Substitutions in an antibody Fv against a Gemmataceae carboxypeptidase regulatory-like domain-containing protein

The target is a carboxypeptidase regulatory-like domain-containing protein from Gemmataceae.

Target sequence: MTNRAMTDKRPLPKALGRMLGMGLLAGLLAAVGCAGERKPIVPVRGTIRFSDGQPLPAGTTLKFEPAEGRTGTATATVEAGGSFQAIHVSGRSGVEIGKYMVQVFPPREAEKEFYKYVSREAAEGSLIAEVREGTENLQLTLPKTGRSP

Starting Fv, numbered sequentially along each chain: VH: DVQLQESGPSLVKPSQTLSLTCSVTGDFVANSERSWIRKFPGNRLEYMGFVDYRGRTYYNPSLKSRISITRDTSKNQYYLDLNSVTTEDTATYYCANYSGIYWGQGTLVTVSA VL: DIVLTQSPATLSVTPGNSVSLSCRASQSIDDDLHWYQQKSHESPRLLIKYVDYLFSGIPSRFSGSGSGTDFTLSINSVETEDFGMYFCQQSDSDPWTFGGGTKLEIK

The two are predicted to dock like this:
Amino acid sequence: MTNRAMTDKRPLPKALGRMLGMGLLAGLLAAVGCAGERKPIVPVRGTIRFSDGQPLPAGTTLKFEPAEGRTGTATATVEAGGSFQAIHVSGRSGVEIGKYMVQVFPPREAEKEFYKYVSREAAEGSLIAEVREGTENLQLTLPKTGRSP
Amino acid sequence: DVQLQESGPSLVKPSQTLSLTCSVTGDFVANSERSWIRKFPGNRLEYMGFVDYRGRTYYNPSLKSRISITRDTSKNQYYLDLNSVTTEDTATYYCANYSGIYWGQGTLVTVSA
Amino acid sequence: DIVLTQSPATLSVTPGNSVSLSCRASQSIDDDLHWYQQKSHESPRLLIKYVDYLFSGIPSRFSGSGSGTDFTLSINSVETEDFGMYFCQQSDSDPWTFGGGTKLEIK
């Protein structure tokens, strides 16, 4: 098992400094370069489980919040078995290259049990994901601890 | 950042259908259970119902014959339809997610002849 | 329907003092009790889920306690931004219901 990004066989989209089919123009590059804080969006799939090995319940929402810089957010809905595929806030499949805090929101049916055993810190910001070229199979583990009564 | 925004008429006549829209930005409408809640004059809050992430609906029994909550994932919106309104349906209507974390600004709807 | 009775209806307090707001359920709701704040001209804001789970961005001066039928929201050293309405809400039984609210106001 590895929490490393795995290679995705699809080409990485490049939004910065690229001109399709022609030489670089300063004016066109400047328009693309004004979006230069945006990074290429790459496919991101993975699994998420609790620290006891159990998968998170289907319907759990993951939100990829930028930990550094100004990349856009992405979200995913966890499927049965703990798998997910992330979707950029723009509606495109994938996540911008960058470092993210992964925030976890339980579905209605699991909310009470989730908050009993998952701390606020774990749910909101302790889970870090680094998305880079070739990220394919992100494996996340959410700490599961008792909360104080 | 997630934002919810209610829109619709501010005045509805008795016996008509009250129709409201909640527009969601910063999140996808299907990512969470999406709720409608209303606040009557005098600060009484009522949980009206929700649509879950699979599209199934749950309604307050006091409204069951009159209420419909639907969503349109392509527009990233969800809706409240409340049939056969009376003056007792005058309230501020909020869209919110089920967990109560995100709320719209609220829209006052007056039911008056 | 489960009735949630909040008391007092209005609570006047000088900033810096501590207060407790009561919510009583008409039958046991286990720990399925949540607290919201609503200031004038604002939407409700979630403070606490399941009696004592304090949400992100909510100051640590807020805390919750109780079980069964009797629940308390405590505010240690009230600040001026804390004035407004407070509602409890239960999610134990359909339909989910809110309490009638407590207005916290400056003395």

All structures and outcomes here are computed predictions rather than measurements, and real binding may differ.

1. The variant with asparagine in place of VH Glu33, leucine in place of VH Phe50 and serine in place of VL Tyr53 shows greatly reduced predicted binding. In the starting design, VL Tyr53 lies against target Tyr115, Ser119 and Arg120 and hydrogen-bonds to the backbone there, while VH Phe50 rests on target Arg108. Losing both rings may outweigh any relief from removing the acid near target Glu109, but the variant cannot be placed reliably enough to tell. The start remains the working design.

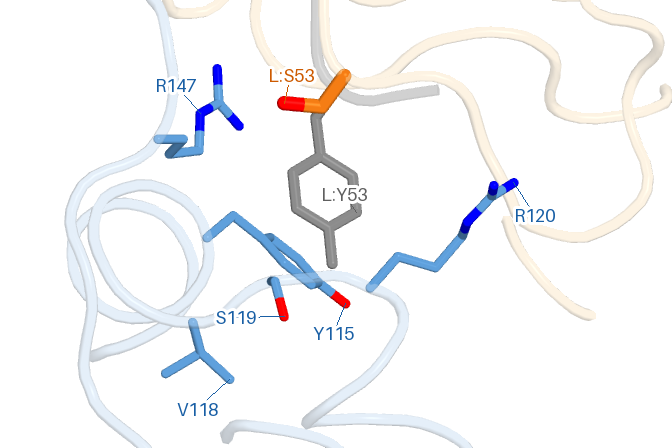
Serine in place of VL Tyr53, overlaid on the earlier pose near target Tyr115 and Arg120, with the old side chain gray, the new one orange and target residues blue. Only one of the repeated predictions is pictured each time, with dashes for its possible hydrogen bonds; the text follows the consensus of the predictions, so the two can differ.

2. With alanine in place of VH Asn31, predicted binding gets much better. The asparagine's hydrogen bonds to target Thr75 and Thr77 go, while the backbone bond to target Thr61 stays. The Fv shifts, VH Asp27 gains a salt bridge to target Lys63, and VH Tyr98 moves from target Arg108 onto Thr61 and Phe105. The smaller side chain plausibly lets the loop settle better against the target's strands. Alanine joins the working design.

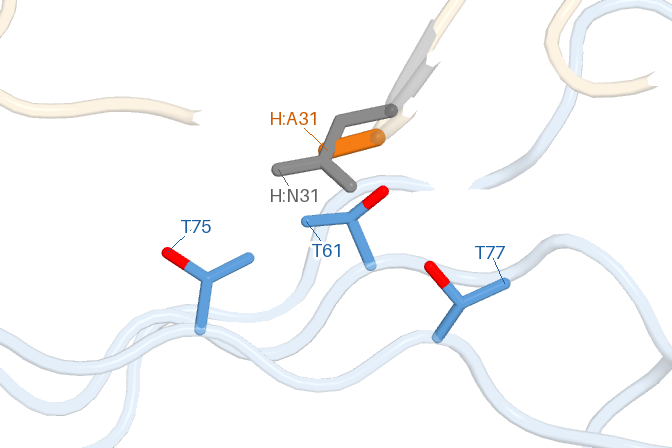
Alanine in place of VH Asn31, with target Thr61, Thr75 and Thr77.

3. The variant with proline in place of VH Tyr98, alanine in place of VH Ser99 and glycine in place of VL Asp32 is expected to bind far worse. It gives up the tyrosine's packing against target Thr61 and Phe105, the serine's hydrogen bond to target Glu111 and the aspartate's salt bridge to target Lys112. The pose also moves, and the blame cannot be apportioned. None is kept.

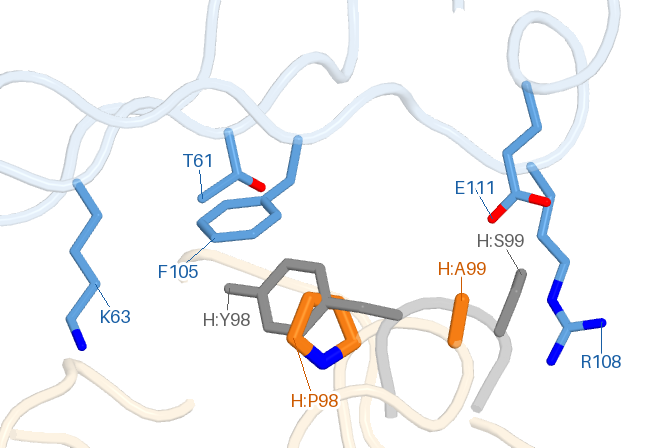
Proline and alanine in place of VH Tyr98 and Ser99, near target Thr61, Phe105 and Glu111.

4. For tyrosine in place of VL Trp96, the prediction is a large loss of affinity. Tryptophan offers target Arg108 a broad aromatic face, a good partner for arginine, whereas the tyrosine only grazes it. In the shifted pose, VH Tyr98 and Ser99 lose their contacts, and like charges approach: VH Glu33 with target Glu109, and VH Arg56 with target Arg108. In this setting the larger ring seems to steady the pose, and the working design is unchanged.

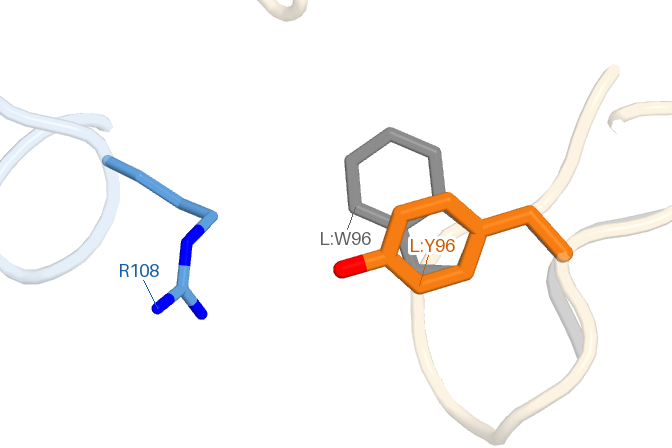
Tyrosine in place of VL Trp96 beside target Arg108, with the old binder overlaid on the new pose.

5. The variant with methionine in place of VH Arg54 shows essentially unchanged predicted binding. The arginine only brushes target Ala58 and the methionine finds no lasting partner, which suggests a peripheral position. A shift adds a salt bridge from VH Arg56 to target Glu109 but costs a backbone hydrogen bond from VL Leu54 to target Arg120. The substitution is not kept.

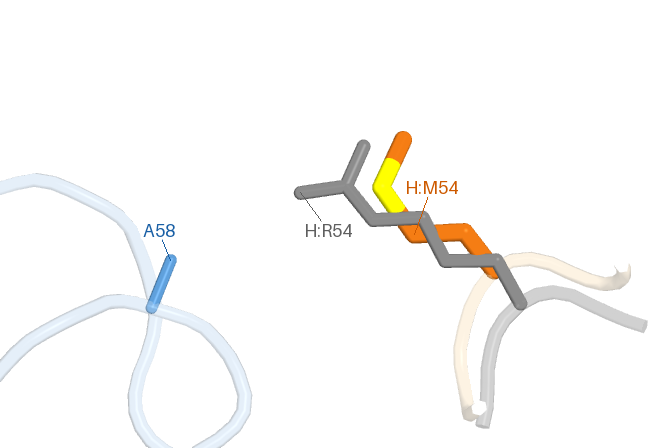
Methionine in place of VH Arg54, with target Ala58.

6. When it comes to lysine in place of VL Tyr53, modelled binding gets much worse. No dependable pose emerges. Lysine probably cannot reproduce the ring's packing or its hydrogen bonds to the backbone of target Val118 and Arg120, and it would bring a positive charge near that arginine. This also makes the loss of the same tyrosine a suspect in trial 1. Tyrosine stays.

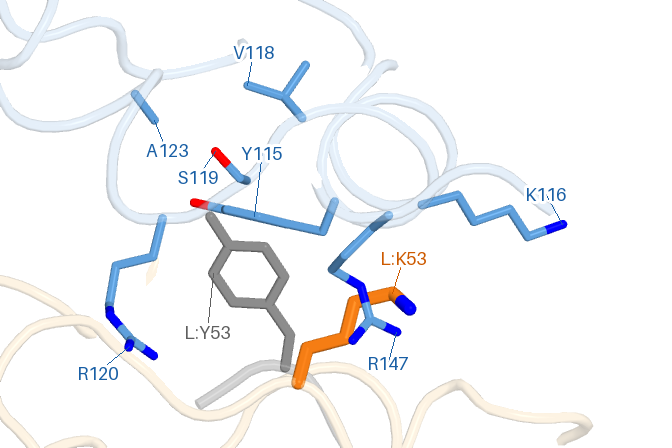
Lysine in place of VL Tyr53, overlaid on the earlier pose near target Tyr115, Val118, Ser119 and Arg120.

7. The variant with glutamine in place of VH Tyr102, valine in place of VL Phe55 and tyrosine in place of VL Ser56 is expected to bind far worse. Two aromatic pairings disappear, VH Tyr102 with target Phe105 and VL Phe55 with target Tyr115. The new tyrosine lies against target Glu121, Glu124 and Gly125 but lacks the serine's hydrogen bond to Glu124, and the Fv shifts. Any of these could matter, and all three substitutions are dropped.

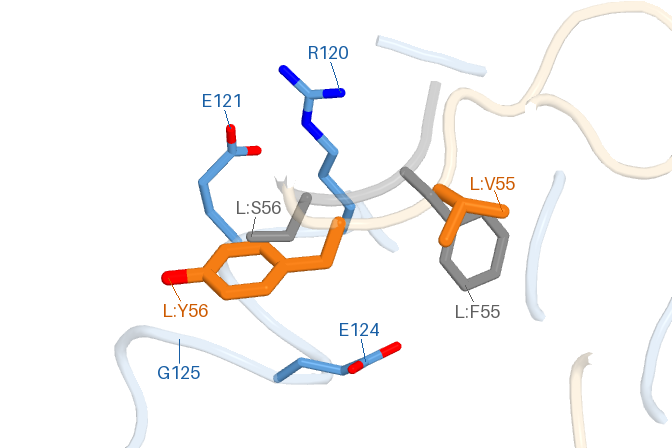
Tyrosine in place of VL Ser56 and valine in place of VL Phe55, near target Arg120 and Glu124, with the old binder overlaid on the new pose.

8. For leucine in place of VH Tyr98, arginine in place of VH Ser99 and tyrosine in place of VL Trp96, the prediction is a gain of affinity. Leucine keeps the hydrophobic contact with target Phe105. Where serine offered a hydrogen bond to target Glu111, arginine forms a salt bridge, bonds to the backbone of target Pro106 and lies along target Arg108 despite their like charges. VL Tyr96 now both packs against Arg108 and hydrogen-bonds to it. That tyrosine is harmful alone in trial 4, so its value apparently depends on its neighbours. All three enter the working design.

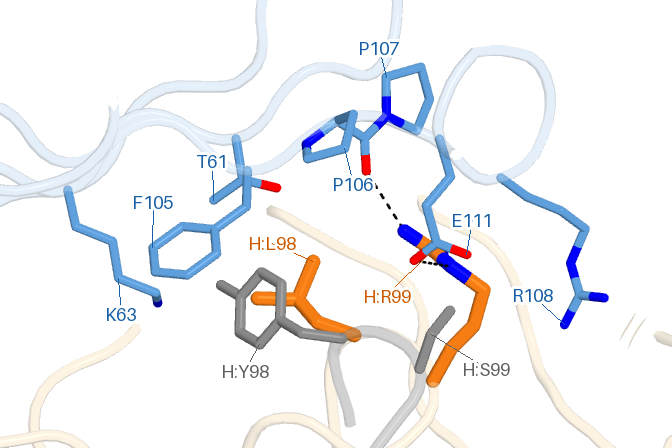
Arginine and leucine in place of VH Ser99 and Tyr98, with target Phe105, Pro106, Arg108 and Glu111.

9. The variant with leucine in place of VH Phe28, lysine in place of VH Arg56 and methionine in place of VL Phe55 shows about the same predicted binding. Leucine keeps contact with target Ile87 and adds Val89, and neither residue at VH 56 engages the target steadily. Methionine only skims target Tyr115 and Arg120, where the phenylalanine had packing and a backbone hydrogen bond. Small effects may cancel, and the working design stands.

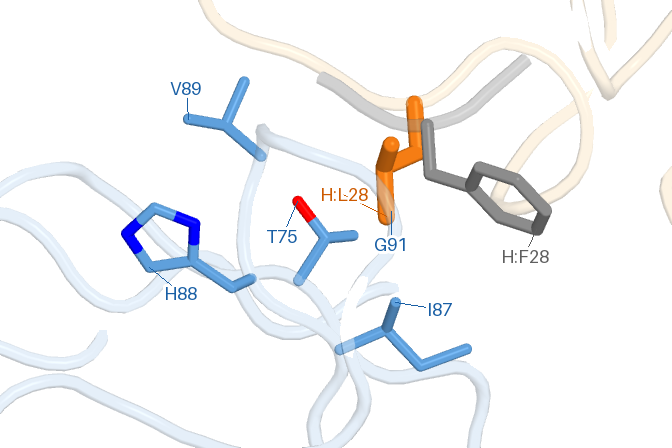
Leucine in place of VH Phe28, near target Ile87 and Val89.

10. With tyrosine in place of VH Asp27, lysine in place of VL Asp31 and tyrosine in place of VL Ser56, predicted binding gets much worse. The original residues form salt bridges to target Lys63 and Lys112 and a hydrogen bond to target Glu124, respectively. The charge reversal facing Lys112 looks especially unfavourable, but with the variant's placement uncertain, that is only an inference. The set is discarded.

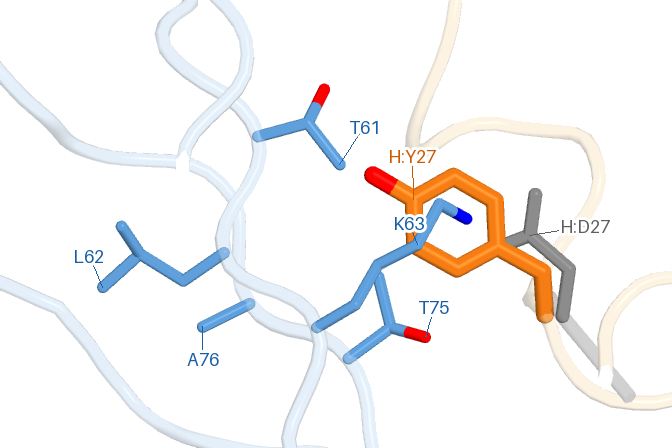
Tyrosine in place of VH Asp27, overlaid on the earlier pose near target Lys63 and Thr75.

11. The variant with alanine in place of VH Ser32 and tyrosines in place of VH Phe50 and VL Phe55 is expected to bind worse. The tyrosines form hydrogen bonds to target Arg108 and Arg120, respectively. However, alanine loses most of the serine's contact with target Thr61, and in the shifted pose VH Asp27 lets go of target Lys63 and Thr75. The new bonds seem not to repay those losses, and nothing is kept.

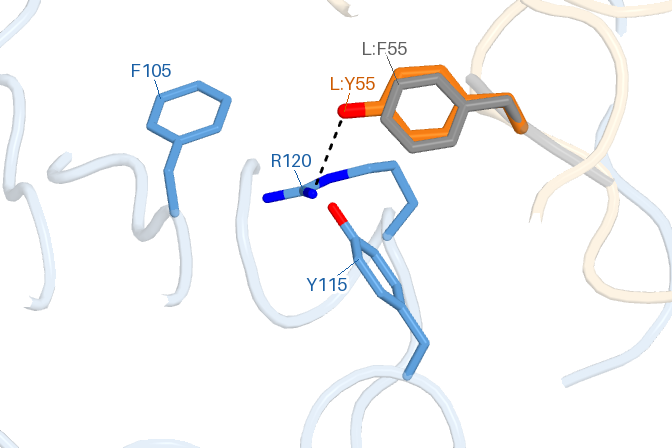
Tyrosine in place of VL Phe55, near target Tyr115 and Arg120, with the old binder overlaid on the new pose.

12. For valine in place of VH Phe28, glycine in place of VH Tyr58 and methionine in place of VL Phe55, the computed outcome is higher affinity. Valine retains target Ile87 and adds Thr75, so a compact branched side chain may suit this patch. Methionine again makes only glancing contact, and VH 58 has no steady partner before or after. Contacts point to the valine, though an indirect effect of the glycine cannot be excluded. All three are carried forward.

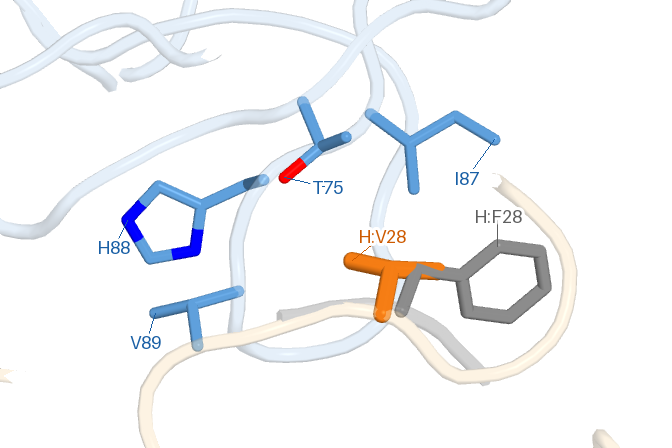
Valine in place of VH Phe28, near target Thr75 and Ile87.

13. The variant with lysine in place of VH Arg99, histidine in place of VL Tyr50 and glutamine in place of VL Asp94 shows sharply reduced predicted binding. Its pose is unreliable, so only the old contacts offer clues. Lysine keeps the charge but may not span target Pro106 and Glu111 as arginine does, and histidine may fall short of the tyrosine's reach across target Glu111, Lys112 and Tyr115. VL Asp94 has only a faint contact with target Arg108 to lose. None is kept.

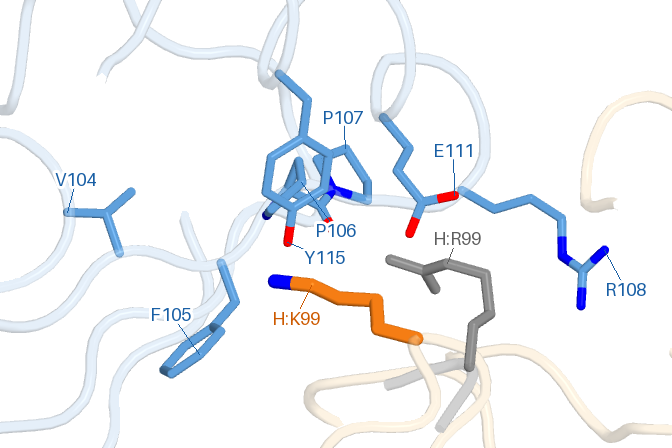
Lysine in place of VH Arg99, overlaid on the earlier pose near target Pro106, Arg108 and Glu111.

14. With glycine in place of VH Phe50, serine in place of VL Asp31 and glycine in place of VL Asp94, modelled binding gets worse. Target Arg108 loses the phenylalanine ring, its faint contact with VL Asp94 and a hydrogen bond from VH Tyr47. Target Lys112 loses its salt bridge to VL Asp31. Either site could explain the decline, and the variant is set aside.

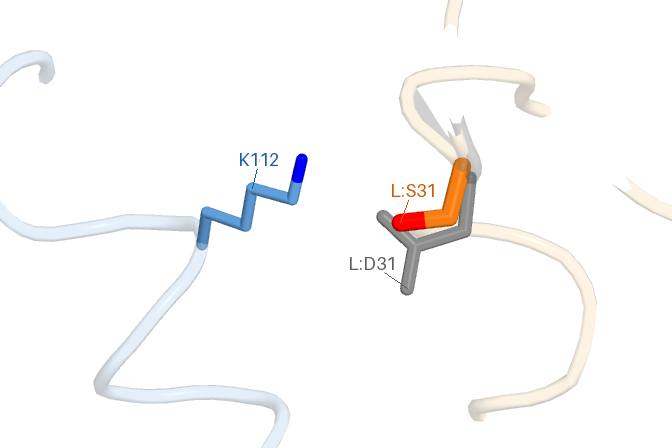
Serine in place of VL Asp31, with target Lys112.

The best design overall is the one from trial 12, predicted to bind far better than the start and with a confidently modelled interface. It carries VH Val28, Ala31, Gly58, Leu98 and Arg99, plus VL Met55 and Tyr96.

Final sequence: VH: DVQLQESGPSLVKPSQTLSLTCSVTGDVVAASERSWIRKFPGNRLEYMGFVDYRGRTGYNPSLKSRISITRDTSKNQYYLDLNSVTTEDTATYYCANLRGIYWGQGTLVTVSA VL: DIVLTQSPATLSVTPGNSVSLSCRASQSIDDDLHWYQQKSHESPRLLIKYVDYLMSGIPSRFSGSGSGTDFTLSINSVETEDFGMYFCQQSDSDPYTFGGGTKLEIK

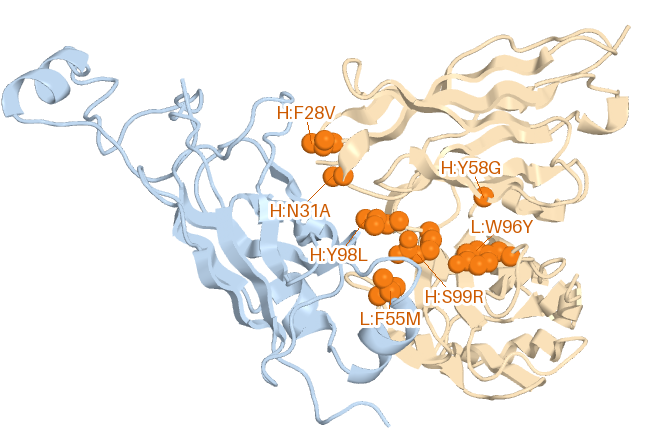
The final complex, with the target pale blue, the binder pale orange and side chains that differ from the start as orange spheres.

Along the target's strands, the predictions favor a small residue at VH 31, a compact hydrophobic one at VH 28, an acid at VH 27 for target Lys63, and hydrophobic side chains at VH 98 and 101 over target Phe105. Around target Arg108 they favor VH Glu33 and the rings of VH Tyr47, VH Phe50 and VL Tyr96. On the helices they favor complementary charges, with VH Arg99 and VL Lys49 at target Glu111 and VL Asp30, Asp31 and Asp32 at target Lys112, together with tyrosines at VL 50 and 53 against target Tyr115 and serine at VL 56 for target Glu124.

The clearest things to avoid, by these predictions, are lysine at VL 53 and tyrosine at VL 96 without the accompanying VH 98 and 99 substitutions. Combinations that strip acids from beside the target's lysines, remove the ring at VH 50 or put tyrosine at VL 56 also fare poorly, though none of those changes is tested alone.